Client: My target is a TusE/DsrC/DsvC family sulfur relay protein from a Gammaproteobacteria bacterium.

Target sequence: MTNIEQNTSYSPTGNNDSSDRAREVENWNIEQLMHNADQHGVDISDHHLDVIHFLRDYYVENGWPKKTHELTRLLDKKFKHIGGKRYLHQLFPQGPLTQGAQLAGLPALYNVVDRSFGTAH

Starting minibinder: QKKKAKKKKKKKKKKQKEFKKIVKSLLILQKEFKRAKNLKELKKLLKEFNRLYDKAIKKGFSEAFLYMMLPFRKKIIKKIEKMEKKEKAKKQ

Here is the predicted structure of the unmutated complex.
């Protein structure tokens, strides 16, 4: 048992364990994804699905990190082979976390409007 | 260097076109599933889904895409099993 403060993650919907979060987001499918992407002008590709899948797995397992840049860093590392952060912003012009979570059917992250996504902020 | 870059861009565009084609076909199958009224139609849908799934594998699409397709297959199979059980009960 560690003495470290374990308040490093959160769920915006109050689902504090992995099985609750899995149940929370289980009713998501490709029809919903394609509809939402079309409404927001996102031309979904195989690479978009890779990022969406990563975000869904991450949220279910961990919730969102309170320090948003931790997730940004993980995304950049995970997808370095296709161009990392720069390519992620090409895929998701409004931000890979903001737009990626929305398209993935996940609750929005708090305080994502920052310069770590390469948007004009 | 221009020749190599042009070939890579053409291959990427071709794969994106095929991706869109497979997604479009999948969405059509989902609409047909909502309208399917009998076992024959459901079994035809499952056969069409399996061909589409195999095509996605052969074209080298990601595990994320394949993972997204599988819940629909499960829905088709579950409905087939439900209808087969109902038809057996009627004949007894």
């Amino acid at each position: 048992m560690t003495n470290i403060e374990q308040n490093t993650s959160y769920s915006p919907t109050g689902n504090n364990d992995s099985s609750d979060r899995a149940r929370e987001v289980e009713n998501w499918n490709i029809e919903q994804l394609m509809h939402n992407a079309d409404q927001h002008g996102v031309d979904i590709s195989d690479h978009h699905l890779d990022v969406i899948h990563f975000l869904r797995d991450y949220y279910v397992e961990n919730g969102w990190p309170k320090k948003t840049h931790e997730l940004t860093r993980l995304l950049d590392k995970k997808f370095k082979h296709i161009g990392g952060k720069r390519y992620l912003h090409q895929l998701f012009p409004q931000g890979p976390l903001t737009q990626g979570a929305q398209l993935a059917g996940l609750p929005a992250l708090y305080n994502v409007v920052d310069r770590s996504f390469g948007t004009a902020h | 260097q221009k020749k190599k870059a042009k070939k890579k861009k053409k291959k990427k565009k071709k794969k994106q076109k095929e991706f869109k084609k497979i997604v479009k076909s999948l969405l059509i199958l989902q609409k047909e599933f909502k309208r399917a009224k009998n076992l024959k139609e459901l079994k035809k849908l499952l056969k069409e889904f399996n061909r589409l799934y195999d095509k996605a594998i052969k074209k080298g699409f990601s595990e994320a895409f394949l993972y997204m397709m599988l819940p629909f297959r499960k829905k088709i199979i579950k409905k087939i099993e439900k209808m087969e059980k109902k038809e057996k009960a009627k004949k007894q």

Consultant: Every structure and outcome here is computed, with effects judged by comparing predicted interfaces rather than by measurement.

Client: The first step is K34G, in the binder's first helix, where Lys34 forms a salt bridge with the target's Glu31. Is it worth synthesizing for tighter binding?

Consultant: Probably not; predicted binding looks unchanged. Glycine makes no lasting contact, so the bridge seems dispensable here. The parent sequence, meaning the best design so far, stays the same.

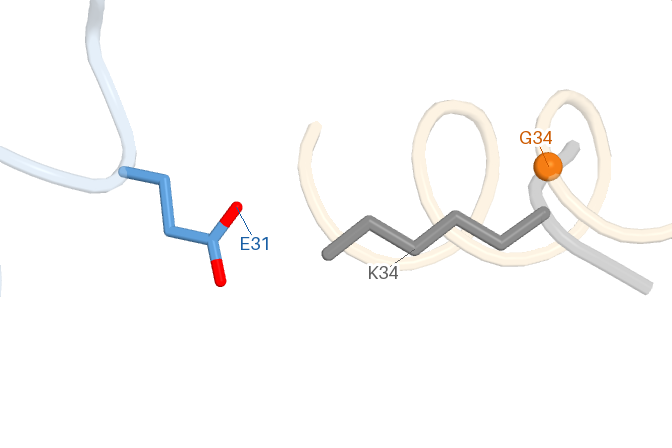
K34G near the target's Glu31, with the old side chain gray, the new one orange and target residues blue. Here and below, any dashes link polar atoms that lie close in one sampled model; only those that persist from model to model count as bonds in the text.

Client: Next is V23A+L26R+L27D+M68F. On the target, Val23 touches Ile30 and Met34, Leu26 touches Ile30, Leu27 touches Glu31, and Met68 touches Trp28, Ile30, Leu33 and Leu49. Is my colleague right that this binds more poorly?

Consultant: The prediction agrees, by a wide margin, and yields no reliable bound arrangement. Placing two charges on a largely hydrophobic face may be responsible, but the four mutations cannot be separated.

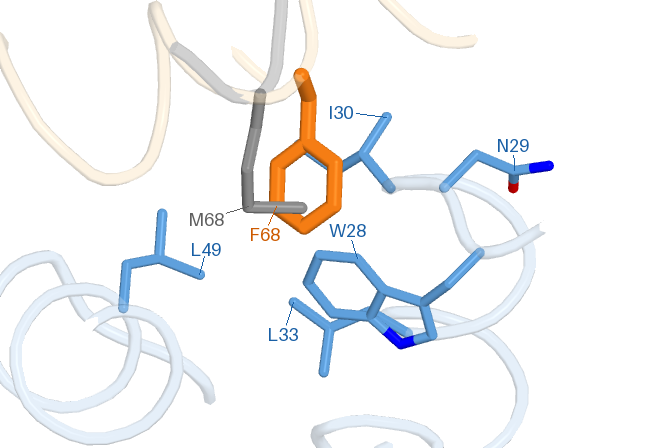
M68F laid onto the earlier pose, with the target's Trp28, Asn29, Ile30, Leu33 and Leu49.

Client: In K12L+L26D+K34R+Y67W, Lys12 starts out grazing the target's Tyr87, Leu26 meets its Ile30, Lys34 pairs with its Glu31, and Tyr67 rests on its His53. True or false: this outperforms the parent sequence.

Consultant: False, it is predicted to underperform. Arg34 and Trp67 keep their partners, but Leu12 has none, Asp26 hardly reaches the target's Ile30, and the binder's Phe61 leaves the target's Asp46. A carboxylate facing isoleucine is one plausible cost.

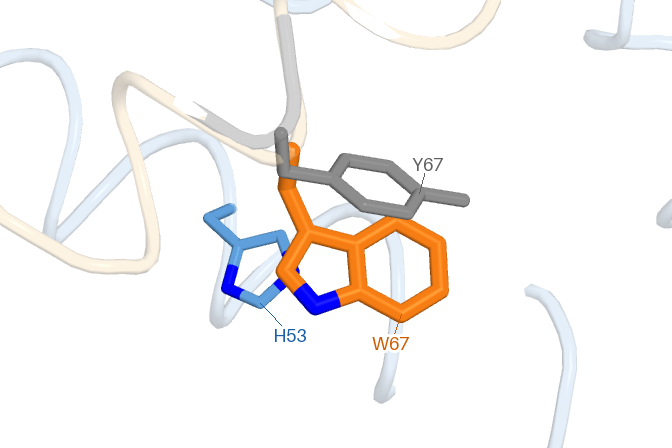
Y67W beside the target's His53.

Client: Gln30, in the binder's first helix, only brushes the target's Ile30 and Glu31. Does Q30I hold on more tightly?

Consultant: Seemingly yes, the predicted grip improves. The new isoleucine settles against the target's Glu31. Glutamate has a nonpolar stretch before its charged tip, which probably suits a hydrophobic neighbor. This becomes the parent sequence.

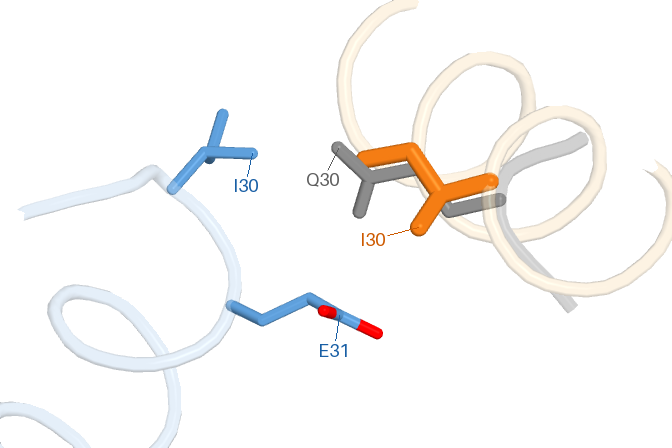
Q30I with the target's Ile30 and Glu31.

Client: The binder's Leu27, a turn away, also lies against the target's Glu31. Is L27H worth making?

Consultant: No, it is expected to bind far worse. Histidine only skims the target's Glu31 and Met34, and the binder's Phe19 and Phe61 both lose the target's Asp46. A flat, polar ring apparently fits less well than leucine.

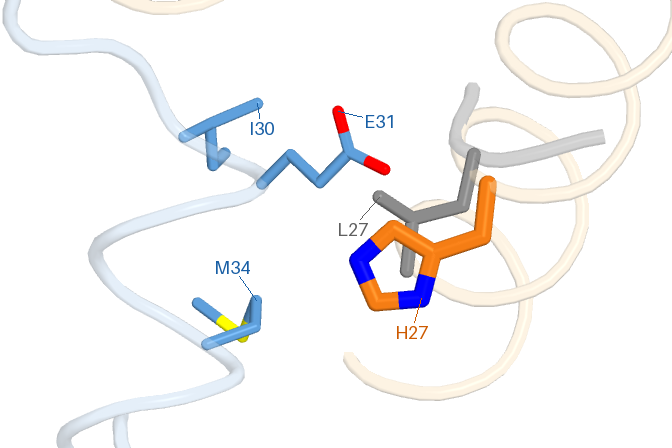
L27H with the target's Ile30, Glu31 and Met34.

Client: The binder's Gln16 hydrogen-bonds to the backbone of the target's Ile44 and leans on its Ser45. My colleague expects Q16R to bind more poorly. Do you?

Consultant: Yes, much more poorly, as modelled. Arginine keeps the Ser45 contact and gains a salt bridge and a backbone hydrogen bond with the target's Asp43. However, the Ile44 bond goes, as does the binder's Phe61 contact. Glutamine's shorter reach may matter more than an added charge pair.

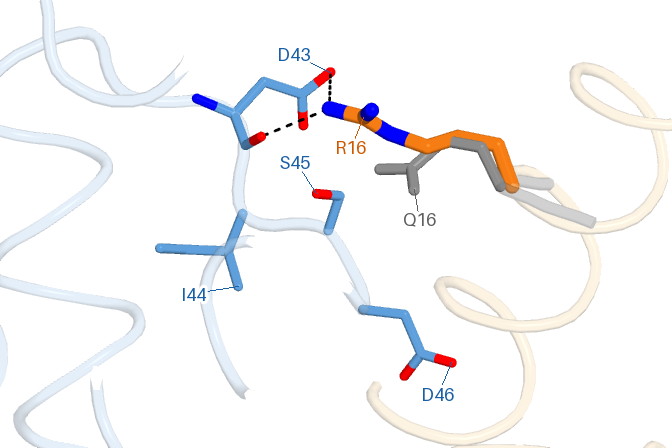
Q16R with the target's Asp43, Ile44, Ser45 and Asp46.

Client: L27D replaces the leucine resting on the target's Glu31. True or false: it beats the parent sequence.

Consultant: False; predicted binding falls far short, and no trustworthy docking emerges. Aspartate likely both removes hydrophobic surface and repels the glutamate.

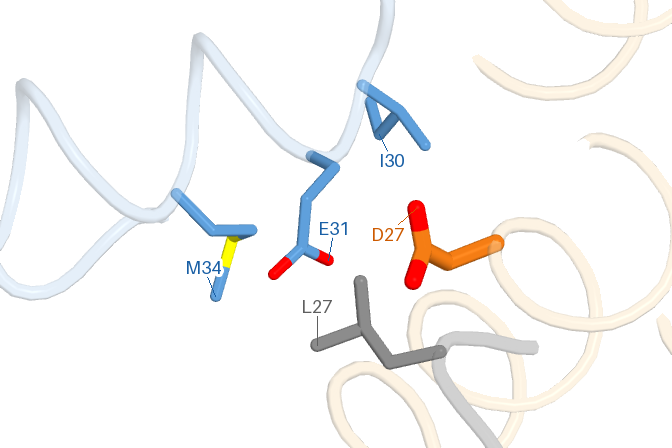
L27D with the target's Ile30, Glu31 and Met34.

Client: Now L27A+N50D+M68I+M83L. Leu27 meets the target's Glu31, and Met68, in the third helix, meets its Trp28, Ile30, Leu33 and Leu49. Asn50 and Met83 have no regular partners. Is the hold tighter?

Consultant: Seemingly not; the modelled grip loosens greatly. Ala27 loses contact, Ile68 keeps all but Leu33, and Asp50 and Leu83 stay off the target. The binder's Ala64 gains the target's Asp50. Given the earlier Leu27 results, I suspect L27A, though it is not isolated.

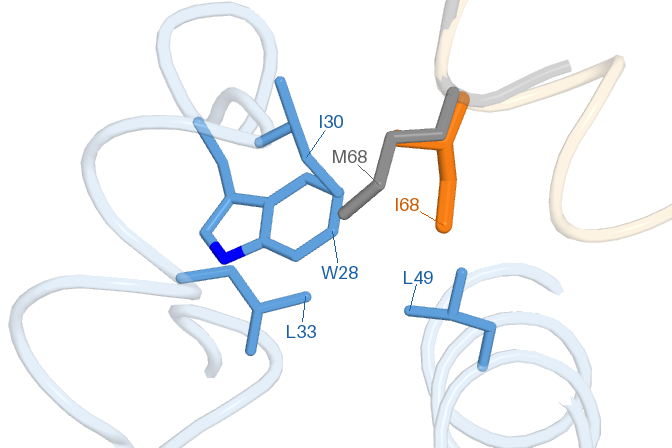
M68I with the target's Trp28, Ile30, Leu33 and Leu49.

Client: What about F19L+K20H+S62N+F65N? On the target, Phe19 covers Ile44, Ser45, Asp46 and Leu49, Lys20 pairs with Asp43, Ser62 hydrogen-bonds to Asp46 and Asp50, and Phe65 touches Leu49. Worth synthesizing?

Consultant: No, predicted binding is much weaker. The binder shifts, and its Leu19 and Gln16 lose their contacts. His20 bonds to the target's Asp46, and both new asparagines to its Asp50, with Asn65 still on Leu49. These polar links seemingly cannot replace the original fit, which includes two aromatic rings.

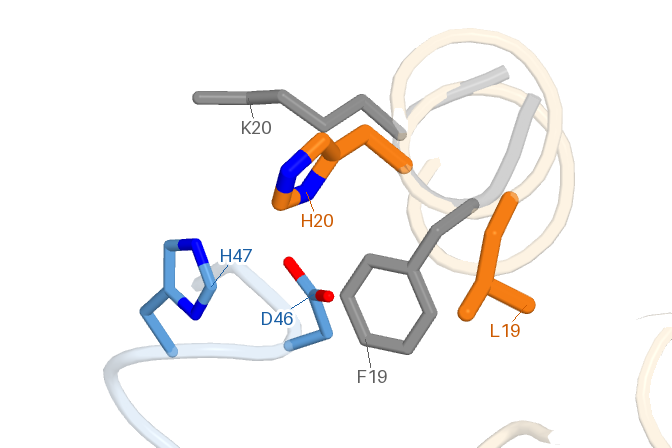
F19L and K20H, with the old binder laid onto the new pose, near the target's Asp46 and His47.

Client: V23A alone trims the valine lying on the target's Ile30 and Met34. My colleague thinks it weakens binding. Is that so?

Consultant: Your colleague matches the prediction, and the drop is large. Alanine just grazes Met34, and although the binder's Leu27 picks up that residue, valine's two extra methyl groups appear necessary to fill the space.

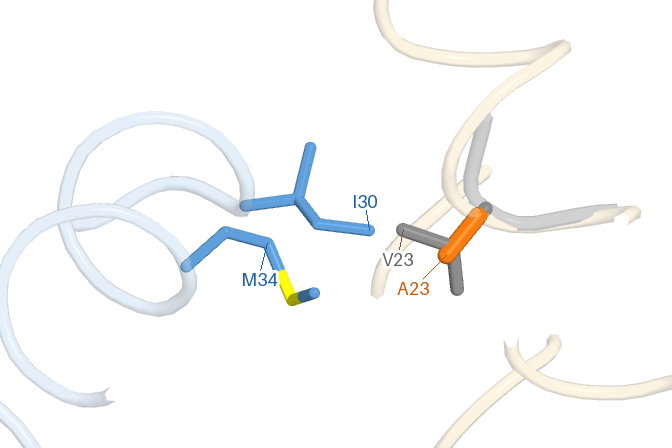
V23A with the target's Ile30 and Met34.

Client: F19M changes the first-helix ring spanning the target's Ile44, Ser45, Asp46 and Leu49. True or false: it outperforms the parent sequence.

Consultant: False, it is computed to do far worse. Methionine reaches only Ile44 and Ser45. In the binder's loop, Phe61 loses the target's Asp46 and Ser62 loses its backbone bond to it. The broad ring may help seat that loop as well.

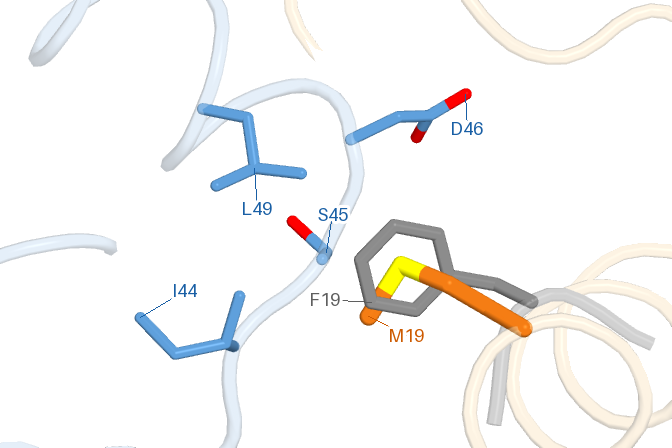
F19M with the target's Ile44, Ser45, Asp46 and Leu49.

Client: Consider K20R+L26I+L27F+I30V. Lys20 pairs with the target's Asp43, Leu26 touches the target's Ile30, and the binder's Leu27 and Ile30 share the target's Glu31. Does it grip harder?

Consultant: Seemingly not; the predicted grip is far looser. Ile26 and Val30 keep their partners, but Arg20 loses the bridge and Phe27 moves to the target's Met34. The binder's Val23 and Phe61 each lose a contact too. Shape evidently counts alongside chemical class, though no single mutation can be blamed.

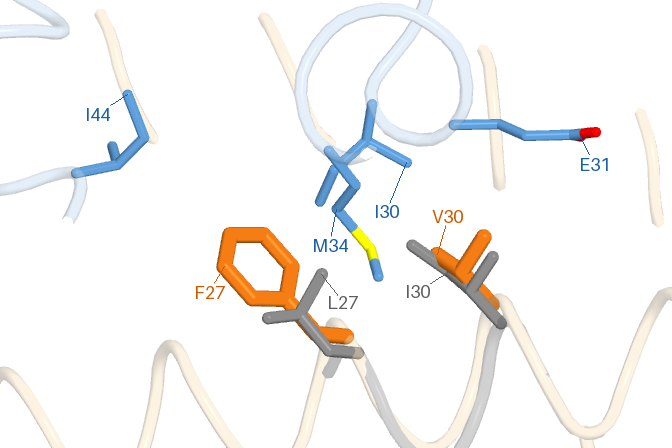
L27F and I30V, with the old binder laid onto the new pose, near the target's Ile30, Glu31, Met34 and Ile44.

Client: In K31R+M68I+L70R+M83L, only Met68 has steady partners beforehand: the target's Trp28, Ile30, Leu33 and Leu49. Is this worth making?

Consultant: Yes, likely worth it: predicted binding improves, and all four mutations enter the parent sequence. Ile68 keeps Trp28, Ile30 and Leu49, the other three remain off the target, and the binder's Val23 loses the target's Ile30. The contacts do not explain the gain. Still, M68I and M83L also appeared alongside L27A and N50D, which points to one of those two for the earlier loss.

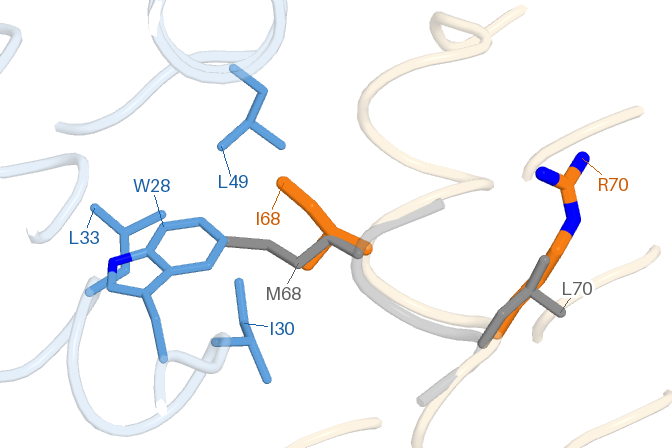
M68I and L70R, with the target's Trp28, Ile30, Leu33 and Leu49.

Client: Next, F19R+L27V+G60K+A64G. On the target, Phe19 spans Ile44 to Asp46 plus Leu49, Leu27 meets Glu31, and Ala64 touches Leu49, Asp50 and His53. The loop's Gly60 has no partner. Is my colleague justified in expecting poorer binding?

Consultant: Yes, the predicted loss is large. Arg19 touches Ser45 and bridges to Asp46 but gives up Ile44 and Leu49, while Gly64 has only a backbone bond to Asp50. Val27 retains Glu31 and Lys60 stays free. The binder's Gln16, Lys34 and Phe61 also shed contacts. Reduced hydrophobic cover on the target's Leu49 may contribute.

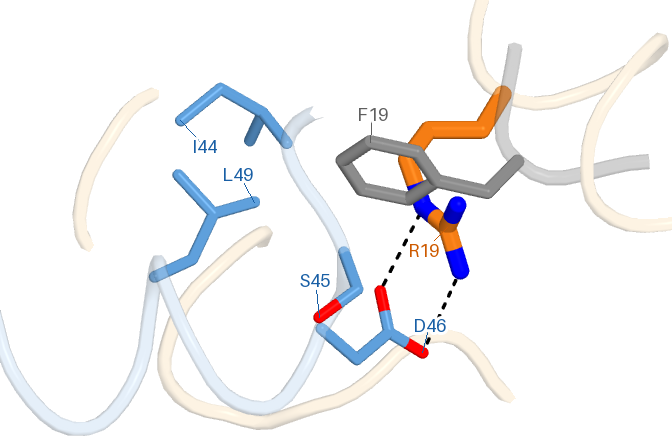
F19R with the target's Ile44, Ser45, Asp46 and Leu49.

Client: L27Q puts an amide where leucine meets the target's Glu31. True or false: it beats the parent sequence.

Consultant: False, it is expected to underperform. Glutamine leaves Glu31 and only brushes the target's Met34. As with histidine and aspartate, a polar group seems a poor substitute for leucine's branched hydrocarbon.

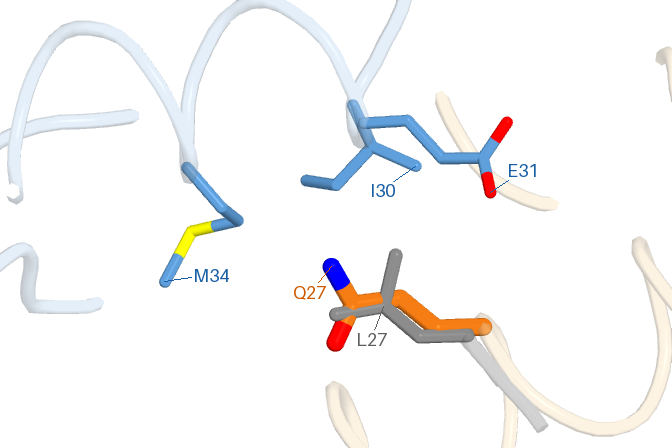
L27Q with the target's Ile30, Glu31 and Met34.

Client: On the present parent sequence, Lys34 still pairs with the target's Glu31. Does K34G tighten the hold here?

Consultant: Seemingly not; this time the predicted grip loosens. The bridge disappears just as before, so the contacts do not explain the difference. A mutation that is neutral in one background can be costly in another.

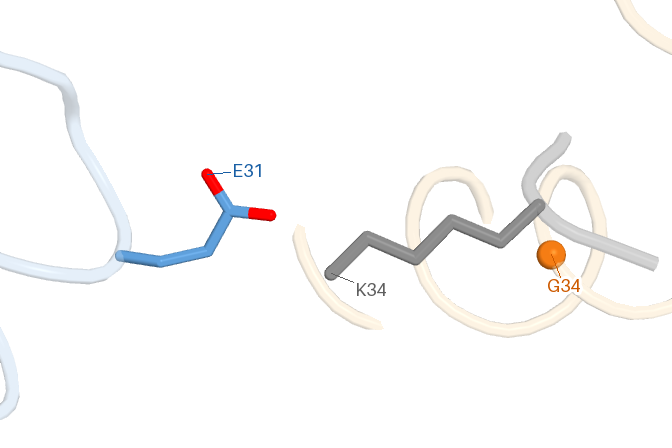
K34G beside the target's Glu31.

Client: Phe65, in the binder's third helix, sits on the target's Leu49. Should I synthesize F65K?

Consultant: No, it is predicted to bind much worse. Lysine still touches Leu49 and forms a salt bridge with the target's Asp46, and a few contacts appear elsewhere. Yet the binder's Phe19 loses the target's Ile44 and Ser45, and its Gln16 loses Ser45. The ring at 65 may help position the first helix.

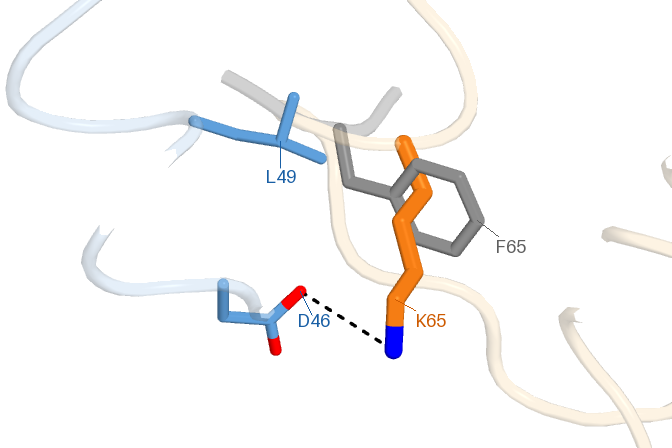
F65K with the target's Asp46 and Leu49.

Client: Then there is K34I+A64S+F65I+Y67F. On the target, Lys34 pairs with Glu31, Ala64 touches Leu49, Asp50 and His53, Phe65 meets Leu49, and Tyr67 meets His53. My colleague predicts poorer binding. Your opinion?

Consultant: The modelling agrees. Ser64 adds a hydrogen bond to Asp50 but loses His53, which Phe67 keeps. Ile65 scarcely reaches Leu49, and the binder's Ile34 and Ile30 both end up off the target's Glu31. Thinner packing and the missing bridge could each contribute.

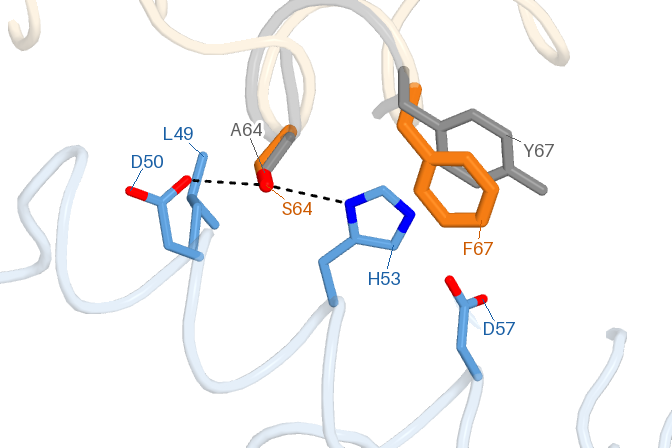
A64S and Y67F with the target's Leu49, Asp50, His53 and Asp57.

Client: Which design comes out best overall?

Consultant: The one carrying Q30I+K31R+M68I+L70R+M83L. It is predicted to bind far better than the starting design, with a confidently modelled interface.

Final sequence: QKKKAKKKKKKKKKKQKEFKKIVKSLLILIREFKRAKNLKELKKLLKEFNRLYDKAIKKGFSEAFLYIMRPFRKKIIKKIEKLEKKEKAKKQ

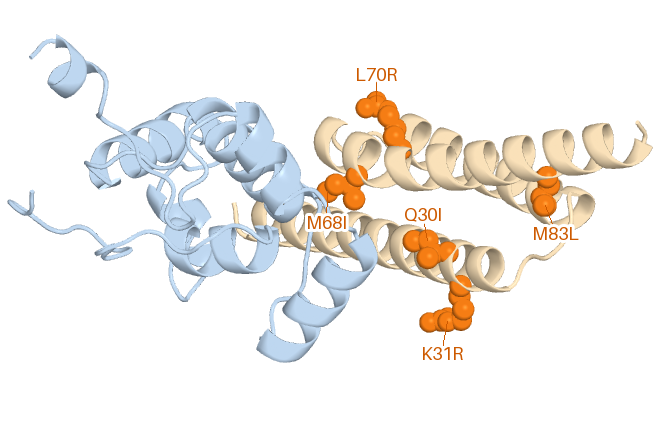
The final complex, with the target pale blue, the binder pale orange and side chains that differ from the start as orange spheres.

Client: So what does this target want from a binder?

Consultant: The predictions favor close hydrophobic packing with well-placed polar contacts. In the first helix, they favor aromatic Phe19 across the target's Ile44 to Asp46 and Leu49, and branched Val23, Leu26, Leu27 and Ile30 against the target's Ile30, Glu31 and Met34. Gln16 supplies a hydrogen bond to the target's Ile44 backbone, while Lys20 and Lys34 pair with its Asp43 and Glu31.

The binder's Phe61 and Ser62 meet the target's Asp46. In the third helix, small Ala64 and aromatic Phe65 cover the target's Leu49, Tyr67 rests on its His53, and Ile68 fits its Trp28, Ile30 and Leu49. Support is firmest at binder positions 16, 19, 23, 27, 30 and 65, where single mutations have clear predicted effects.

The predictions argue against polar residues at 27, shrinking 23, and giving up the rings at 19 or 65. Although this surface is rich in acidic residues, every variant that gains a new salt bridge to it at the expense of an existing contact is predicted to bind worse.